# Mutating a minibinder against a bacterial transposase

Our target was this bacterial transposase sequence: MIRVDQIWLAVEPMDMRAGSDTALARVVKDFGAVRPHHAYIFANRRANRMKILVHDGLGVWLAARRLNQGRFVWPRAGQLHVELTDEQLQGLVIGLPWHRMGDSGIIDVI

Our starting minibinder was: SLKEKLKKLFRKHGKKALDYQEKIAKKNGFEFDKDKDLDFEVEYINKKGEYVPIPYPSKKKAGKEDAVANAGIAALLYVIKTFSEQQ

Predicted complex (target, then binder):
Amino acid sequence: MIRVDQIWLAVEPMDMRAGSDTALARVVKDFGAVRPHHAYIFANRRANRMKILVHDGLGVWLAARRLNQGRFVWPRAGQLHVELTDEQLQGLVIGLPWHRMGDSGIIDVI
Amino acid sequence: SLKEKLKKLFRKHGKKALDYQEKIAKKNGFEFDKDKDLDFEVEYINKKGEYVPIPYPSKKKAGKEDAVANAGIAALLYVIKTFSEQQ
Repeated sequence: MIRVDQIWLAVEPMDMRAGSDTALARVVKDFGAVRPHHAYIFANRRANRMKILVHDGLGVWLAARRLNQGRFVWPRAGQLHVELTDEQLQGLVIGLPWHRMGDSGIIDVI
Repeated sequence: SLKEKLKKLFRKHGKKALDYQEKIAKKNGFEFDKDKDLDFEVEYINKKGEYVPIPYPSKKKAGKEDAVANAGIAALLYVIKTFSEQQ
């Protein structure tokens, strides 16, 4: 049985023109490995485009999403990555201030 | 076919994801626009390193299937779970 156990958001921007190999390399750089059942999320500098990479235990899913208006709420610099809950992910992908959802966090946003 | 199975799963779980997104937006005092124009693309790299195209149900706005497309990444996590359980 395969599921996503942890959801990680990378704080530093990634160039969304970069291909899948660059996203994989970035996960290794930022998190040490592409771990099974983990999800890894990146955004561009403008925070209007994001990519998610999910290892399902067998292979790797890569998805890209763009907001036509507004921007994704993204953590401030000062840490390499932030763990998200499922509720926070749902808010993030529709451009809500997800840092206010779920348990009280210590997450600072831009 | 695999493509048709995935398309059905995206429709099913996309609706659930949109309903949940509306619920959490209302719970937290935010507006939710399920018709927001969003682009979404997905691909899969199997364990052999091969790219497998994944059909997403719709790029169009409006209507039931188009609303599912707006759920995008959120729907993907539910689809992955269901798809993995069927393997």

At the site, the binder's first strand paired with the target strand around V60 to R66. Its second helix lay against target I52, V54 and W61, and its first helix met target E87, Q90 and I94.

Every structure and binding outcome here came from prediction, with nothing measured. A script chose the mutations, and each candidate was compared with the parent sequence, the best design up to that point. Mutations always name binder residues.

## E41→P and Y44→M

E41→P with Y44→M was predicted to impair binding severely, and no reliable complex emerged. In the parent's first strand, E41 had made a backbone hydrogen bond with target A64, while Y44 lay against target G59, V60 and W61. Proline lacks a backbone NH and could disrupt strand pairing, but either mutation might have been responsible.

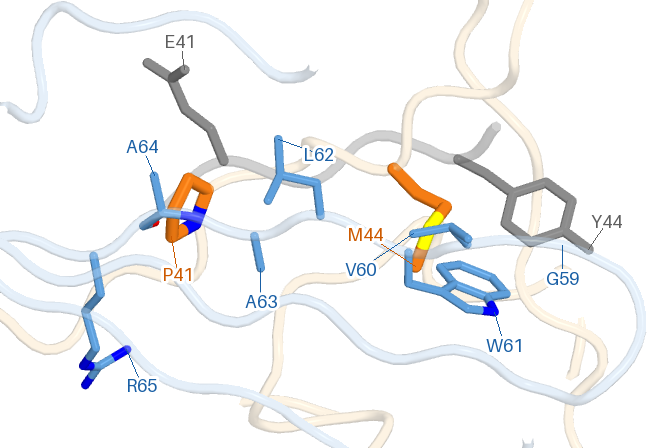
Y44→M and E41→P on the parent's pose beside target G59 to R65, with old side chains gray, new ones orange and target residues blue. Here and below, any dashes link polar atoms that lie close in one sampled model; the discussion ignores those that don't recur across predictions.

## L38→S

What L38→S produced was tighter predicted binding. Near the strand's start, leucine had rested against target R65 and L67. Serine kept both contacts and added a hydrogen bond to the arginine, suggesting that a small polar group suited this spot. This candidate became the parent sequence.

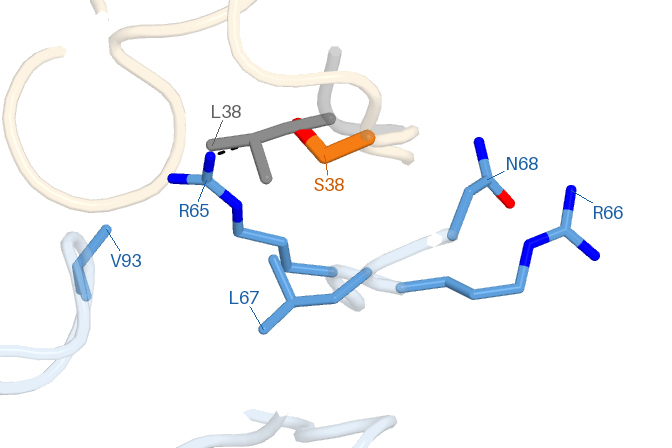
L38→S with target R65 to N68 and V93.

## D39→E

Here's the takeaway for D39→E: predicted binding held steady. Either acid at this strand position made a backbone hydrogen bond and a salt bridge with target R66, whose flexible side chain could presumably accommodate both lengths. The parent kept D39.

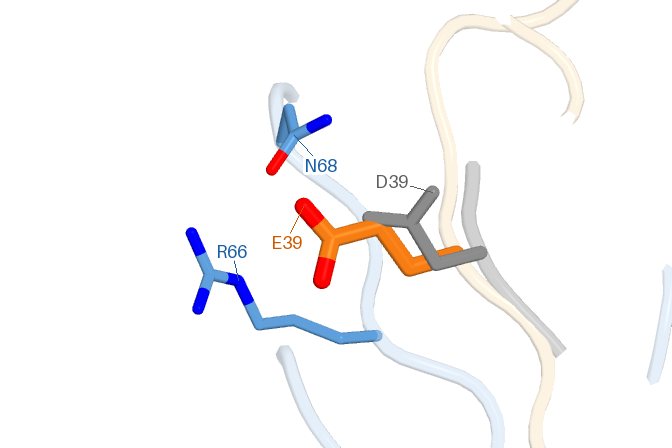
D39→E with target R66 and N68.

## V42→Y

With V42→Y, modelled binding deteriorated versus the parent sequence. Valine, in mid-strand, had touched target A63, and tyrosine reached target W61 too. Despite that extra contact, the ring may have crowded the interface, or valine may have supported the strand better. V42 stayed.

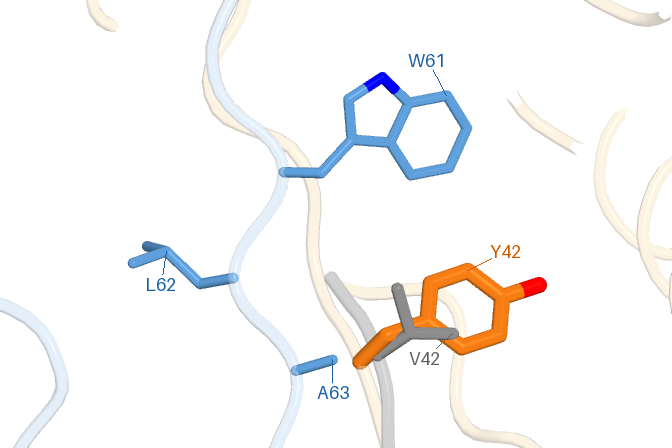
V42→Y with target W61, L62 and A63.

## D37→N and L77→Q

D37→N with L77→Q was predicted to weaken binding greatly, leaving no dependable docked structure. Loop residue D37 had hydrogen-bonded to target N68, and L77, in the second helix, had met target L89. Removing a charge or making a hydrophobic contact polar could each have been costly. Neither was kept.

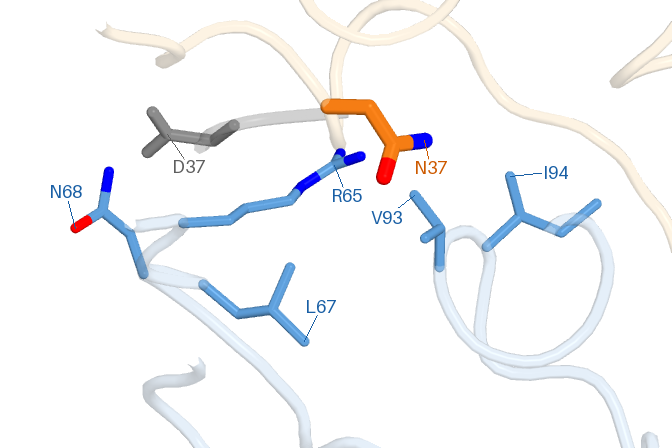
D37→N on the parent's pose, with target R65, L67, N68, V93 and I94.

## E41→D

What E41→D gave us was stronger computed binding. Both acids made the same backbone hydrogen bond with target A64, so the contacts did not explain the gain. The shorter one went into the parent sequence.

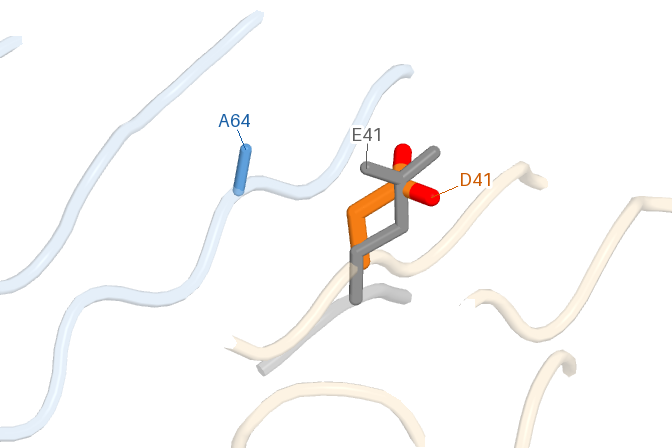
E41→D with target A64.

## F30→Y

For F30→Y, the takeaway was that predicted binding declined. In the loop after the first helix, either ring lay against target L96 and P97. Tyrosine added a hydrogen bond to target R100, but perhaps that did not repay the cost of placing a hydroxyl beside a hydrophobic patch. F30 remained.

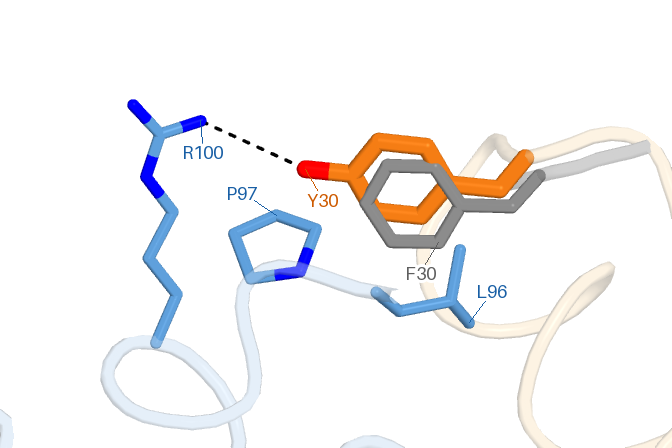
F30→Y with target L96, P97 and R100.

## L76→F

With L76→F, modelled binding fell far below the parent's. From the second helix, leucine had touched target W61, while phenylalanine also reached target I52, V54 and A63. The chemistry matched, so the likelier problem was shape: a rigid ring can touch more residues and still fit poorly. L76 was retained.

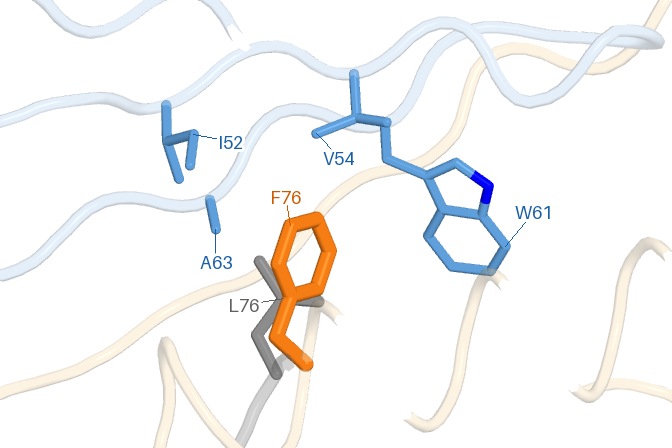
L76→F with target I52, V54, W61 and A63.

## D41→E and V79→I

D41→E with V79→I was predicted to impair binding. Position 41 kept its backbone bond to target A64. In the second helix, valine had only grazed target W61, and isoleucine made no consistent contact. Undoing the earlier E41→D gain may have contributed, though the effects could not be separated. The parent stood.

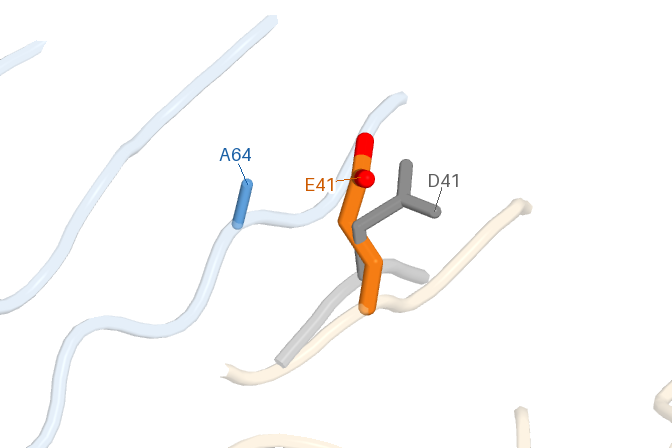
D41→E with target A64.

## K47→E and L76→I

What K47→E and L76→I produced was much weaker predicted binding. Loop residue K47 had lain against target L58 and shared a backbone hydrogen bond with it, whereas glutamate merely brushed that region. I76 still met target W61, though its branching might have suited the helix less well. Either mutation could have mattered, and both were dropped.

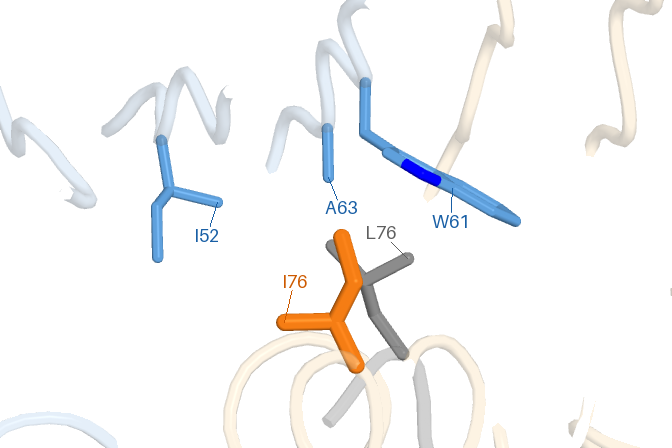
L76→I with target I52, W61 and A63.

## F40→V

The takeaway for F40→V was a loss of computed binding. Phenylalanine had reached from the strand to target A63, while valine touched target R65 instead. Covering a residue as small as alanine plausibly needed the larger side chain, and F40 stayed.

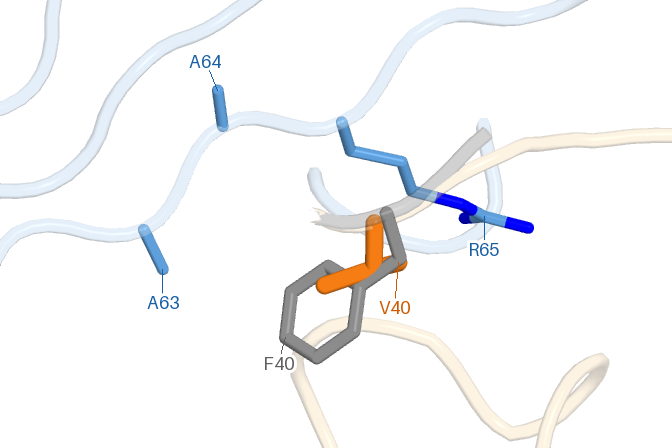
F40→V with target A63, A64 and R65.

## L6→I and I45→T

With L6→I and I45→T, predicted binding improved over the parent sequence. Position 6, in the first helix, still touched target W61, and position 45, at the strand's end, kept its backbone bond to target V60. Elsewhere, binder N70 gained a hydrogen bond to target R65, and binder L76 reached target A63. A subtle repacking may have helped, but neither mutation could be credited alone. Both were carried forward.

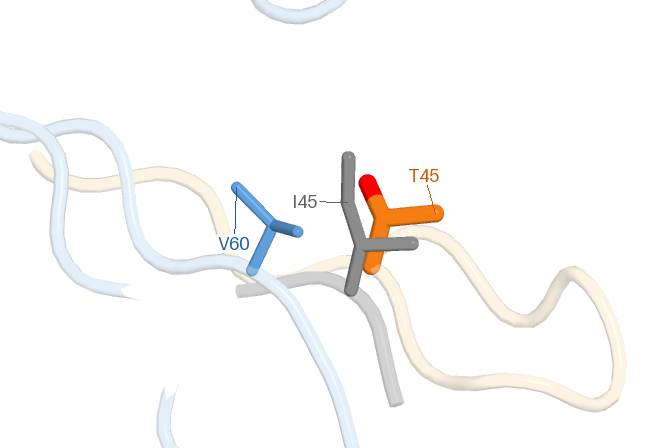
I45→T with target V60.

## N28→Y

N28→Y made essentially no difference to predicted binding. Like asparagine, tyrosine in the first helix hydrogen-bonded to target E87 and touched target M101. Its added bond to the backbone of target G102 brought no evident benefit, and the parent was unchanged.

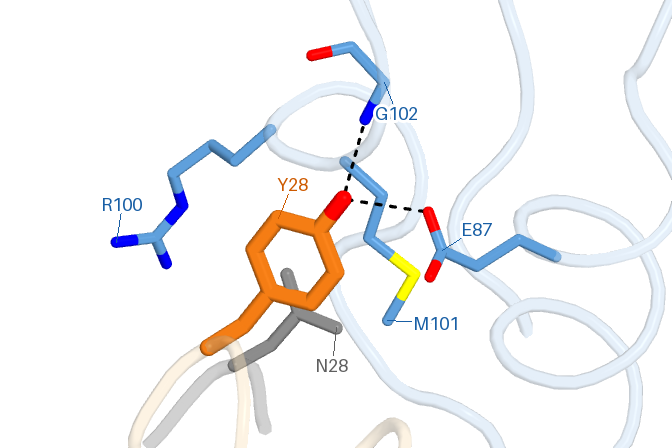
N28→Y with target E87, R100, M101 and G102.

## Y44→V

What Y44→V yielded was weaker modelled binding. Tyrosine had stretched from the strand across target G59, V60 and W61, but valine reached only the tryptophan. The broad ring seemed useful for covering that surface, so Y44 remained.

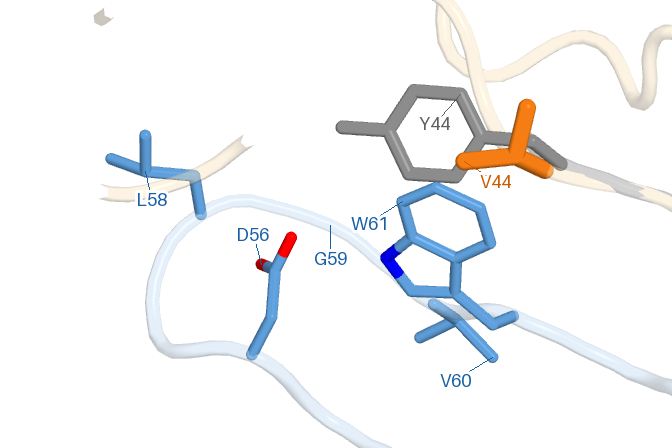
Y44→V with target D56 and L58 to W61.

## D37→T and F83→L

For D37→T with F83→L, the takeaway was a steep drop in predicted binding. Threonine traded the loop's hydrogen bonds with target N68 for one with target R65. Binder K36 and S38 now paired with target N68 and R66, suggesting that the strand's start had slipped. In the second helix, leucine lost phenylalanine's contact with target W61. Either disruption could have hurt, and neither mutation was adopted.

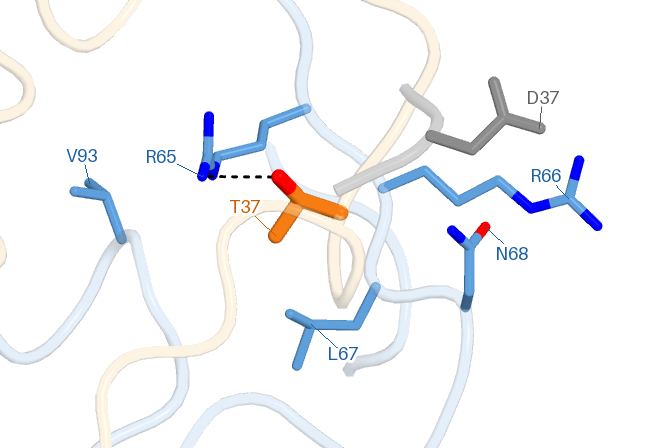
D37→T with target R65 to N68 and V93, the old binder overlaid on the new pose.

## S38→D

With S38→D, computed binding worsened against the parent. Aspartate replaced serine's hydrogen bond to target R65 with a salt bridge, and also bonded to the backbone of target N68. However, neighbouring binder D37 lost hydrogen bonds to that same asparagine. An acid between binder D37 and D39 may have unsettled the local arrangement. S38 stayed.

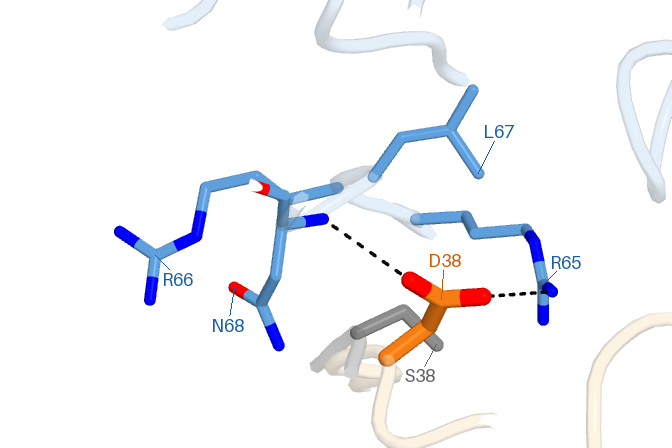
S38→D with target R65 to N68.

## N28→Y, D41→E, A74→S and S84→K

N28→Y, D41→E, A74→S and S84→K together were predicted to improve binding. Y28 preserved the contacts with target E87 and M101, and E41 added packing against target A64 to its backbone bond.

In the second helix, A74 had scarcely reached target Q90, whereas serine hydrogen-bonded to it. S84 had only skimmed target D56, whereas lysine lay against target H37 and D56, hydrogen-bonding to the histidine and to the aspartate's backbone. These new polar contacts were a plausible source of the gain, since N28→Y alone had been neutral, but neither was tested separately. All four mutations were kept.

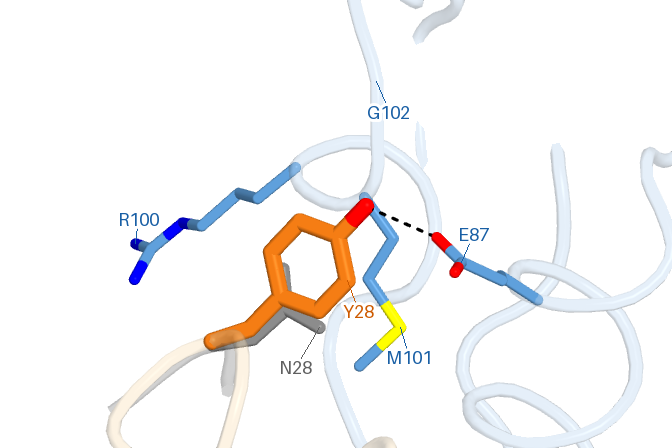
N28→Y with target E87, R100, M101 and G102.

## What the target wants from a binder

That last candidate was the best overall, with a confidently modelled interface and far better predicted binding than the start: SLKEKIKKLFRKHGKKALDYQEKIAKKYGFEFDKDKDSDFEVEYTNKKGEYVPIPYPSKKKAGKEDAVANAGISALLYVIKTFKEQQ

It carried L6→I, N28→Y, L38→S, I45→T, A74→S and S84→K, with position 41 back at glutamate.

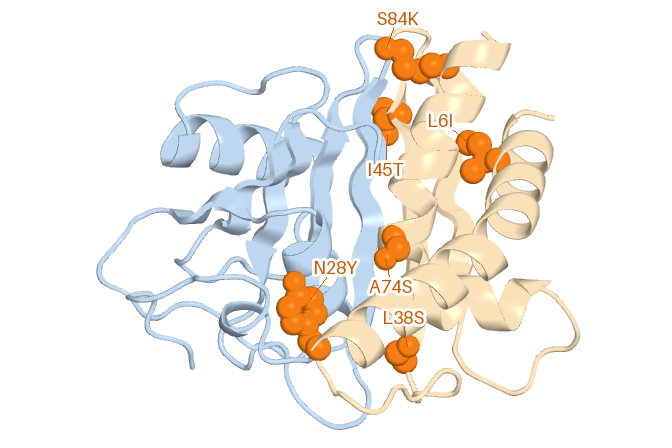
The final complex, with the target pale blue, the binder pale orange and side chains differing from the start as orange spheres.

The predictions favored a binder strand paired with target V60 to R66, with its backbone hydrogen bonds intact. Along it, they favored small, neutral serine at binder position 38, either acid at 39 facing target R66, aromatic rings at 40 and 44, and compact valine at 42. Either acid could serve at 41.

The hydrophobic contacts centred on target W61, met by binder I6, V42, Y44, L76, I80 and F83, while binder F30 covered target L96 and P97. Polar contacts came from binder D37 with target N68 and, in the best combination, binder S74 and K84 with target Q90, H37 and D56.

The predictions argued against rings at binder positions 42 and 76, valine at 40 or 44, tyrosine at 30 and aspartate at 38. Proline at 41 and replacements at 37, 47, 77 or 83 also deserved caution, though they were tested only in pairs. An extra contact often failed to help, and the models seemed to favor side chains that fitted without disturbing their neighbours.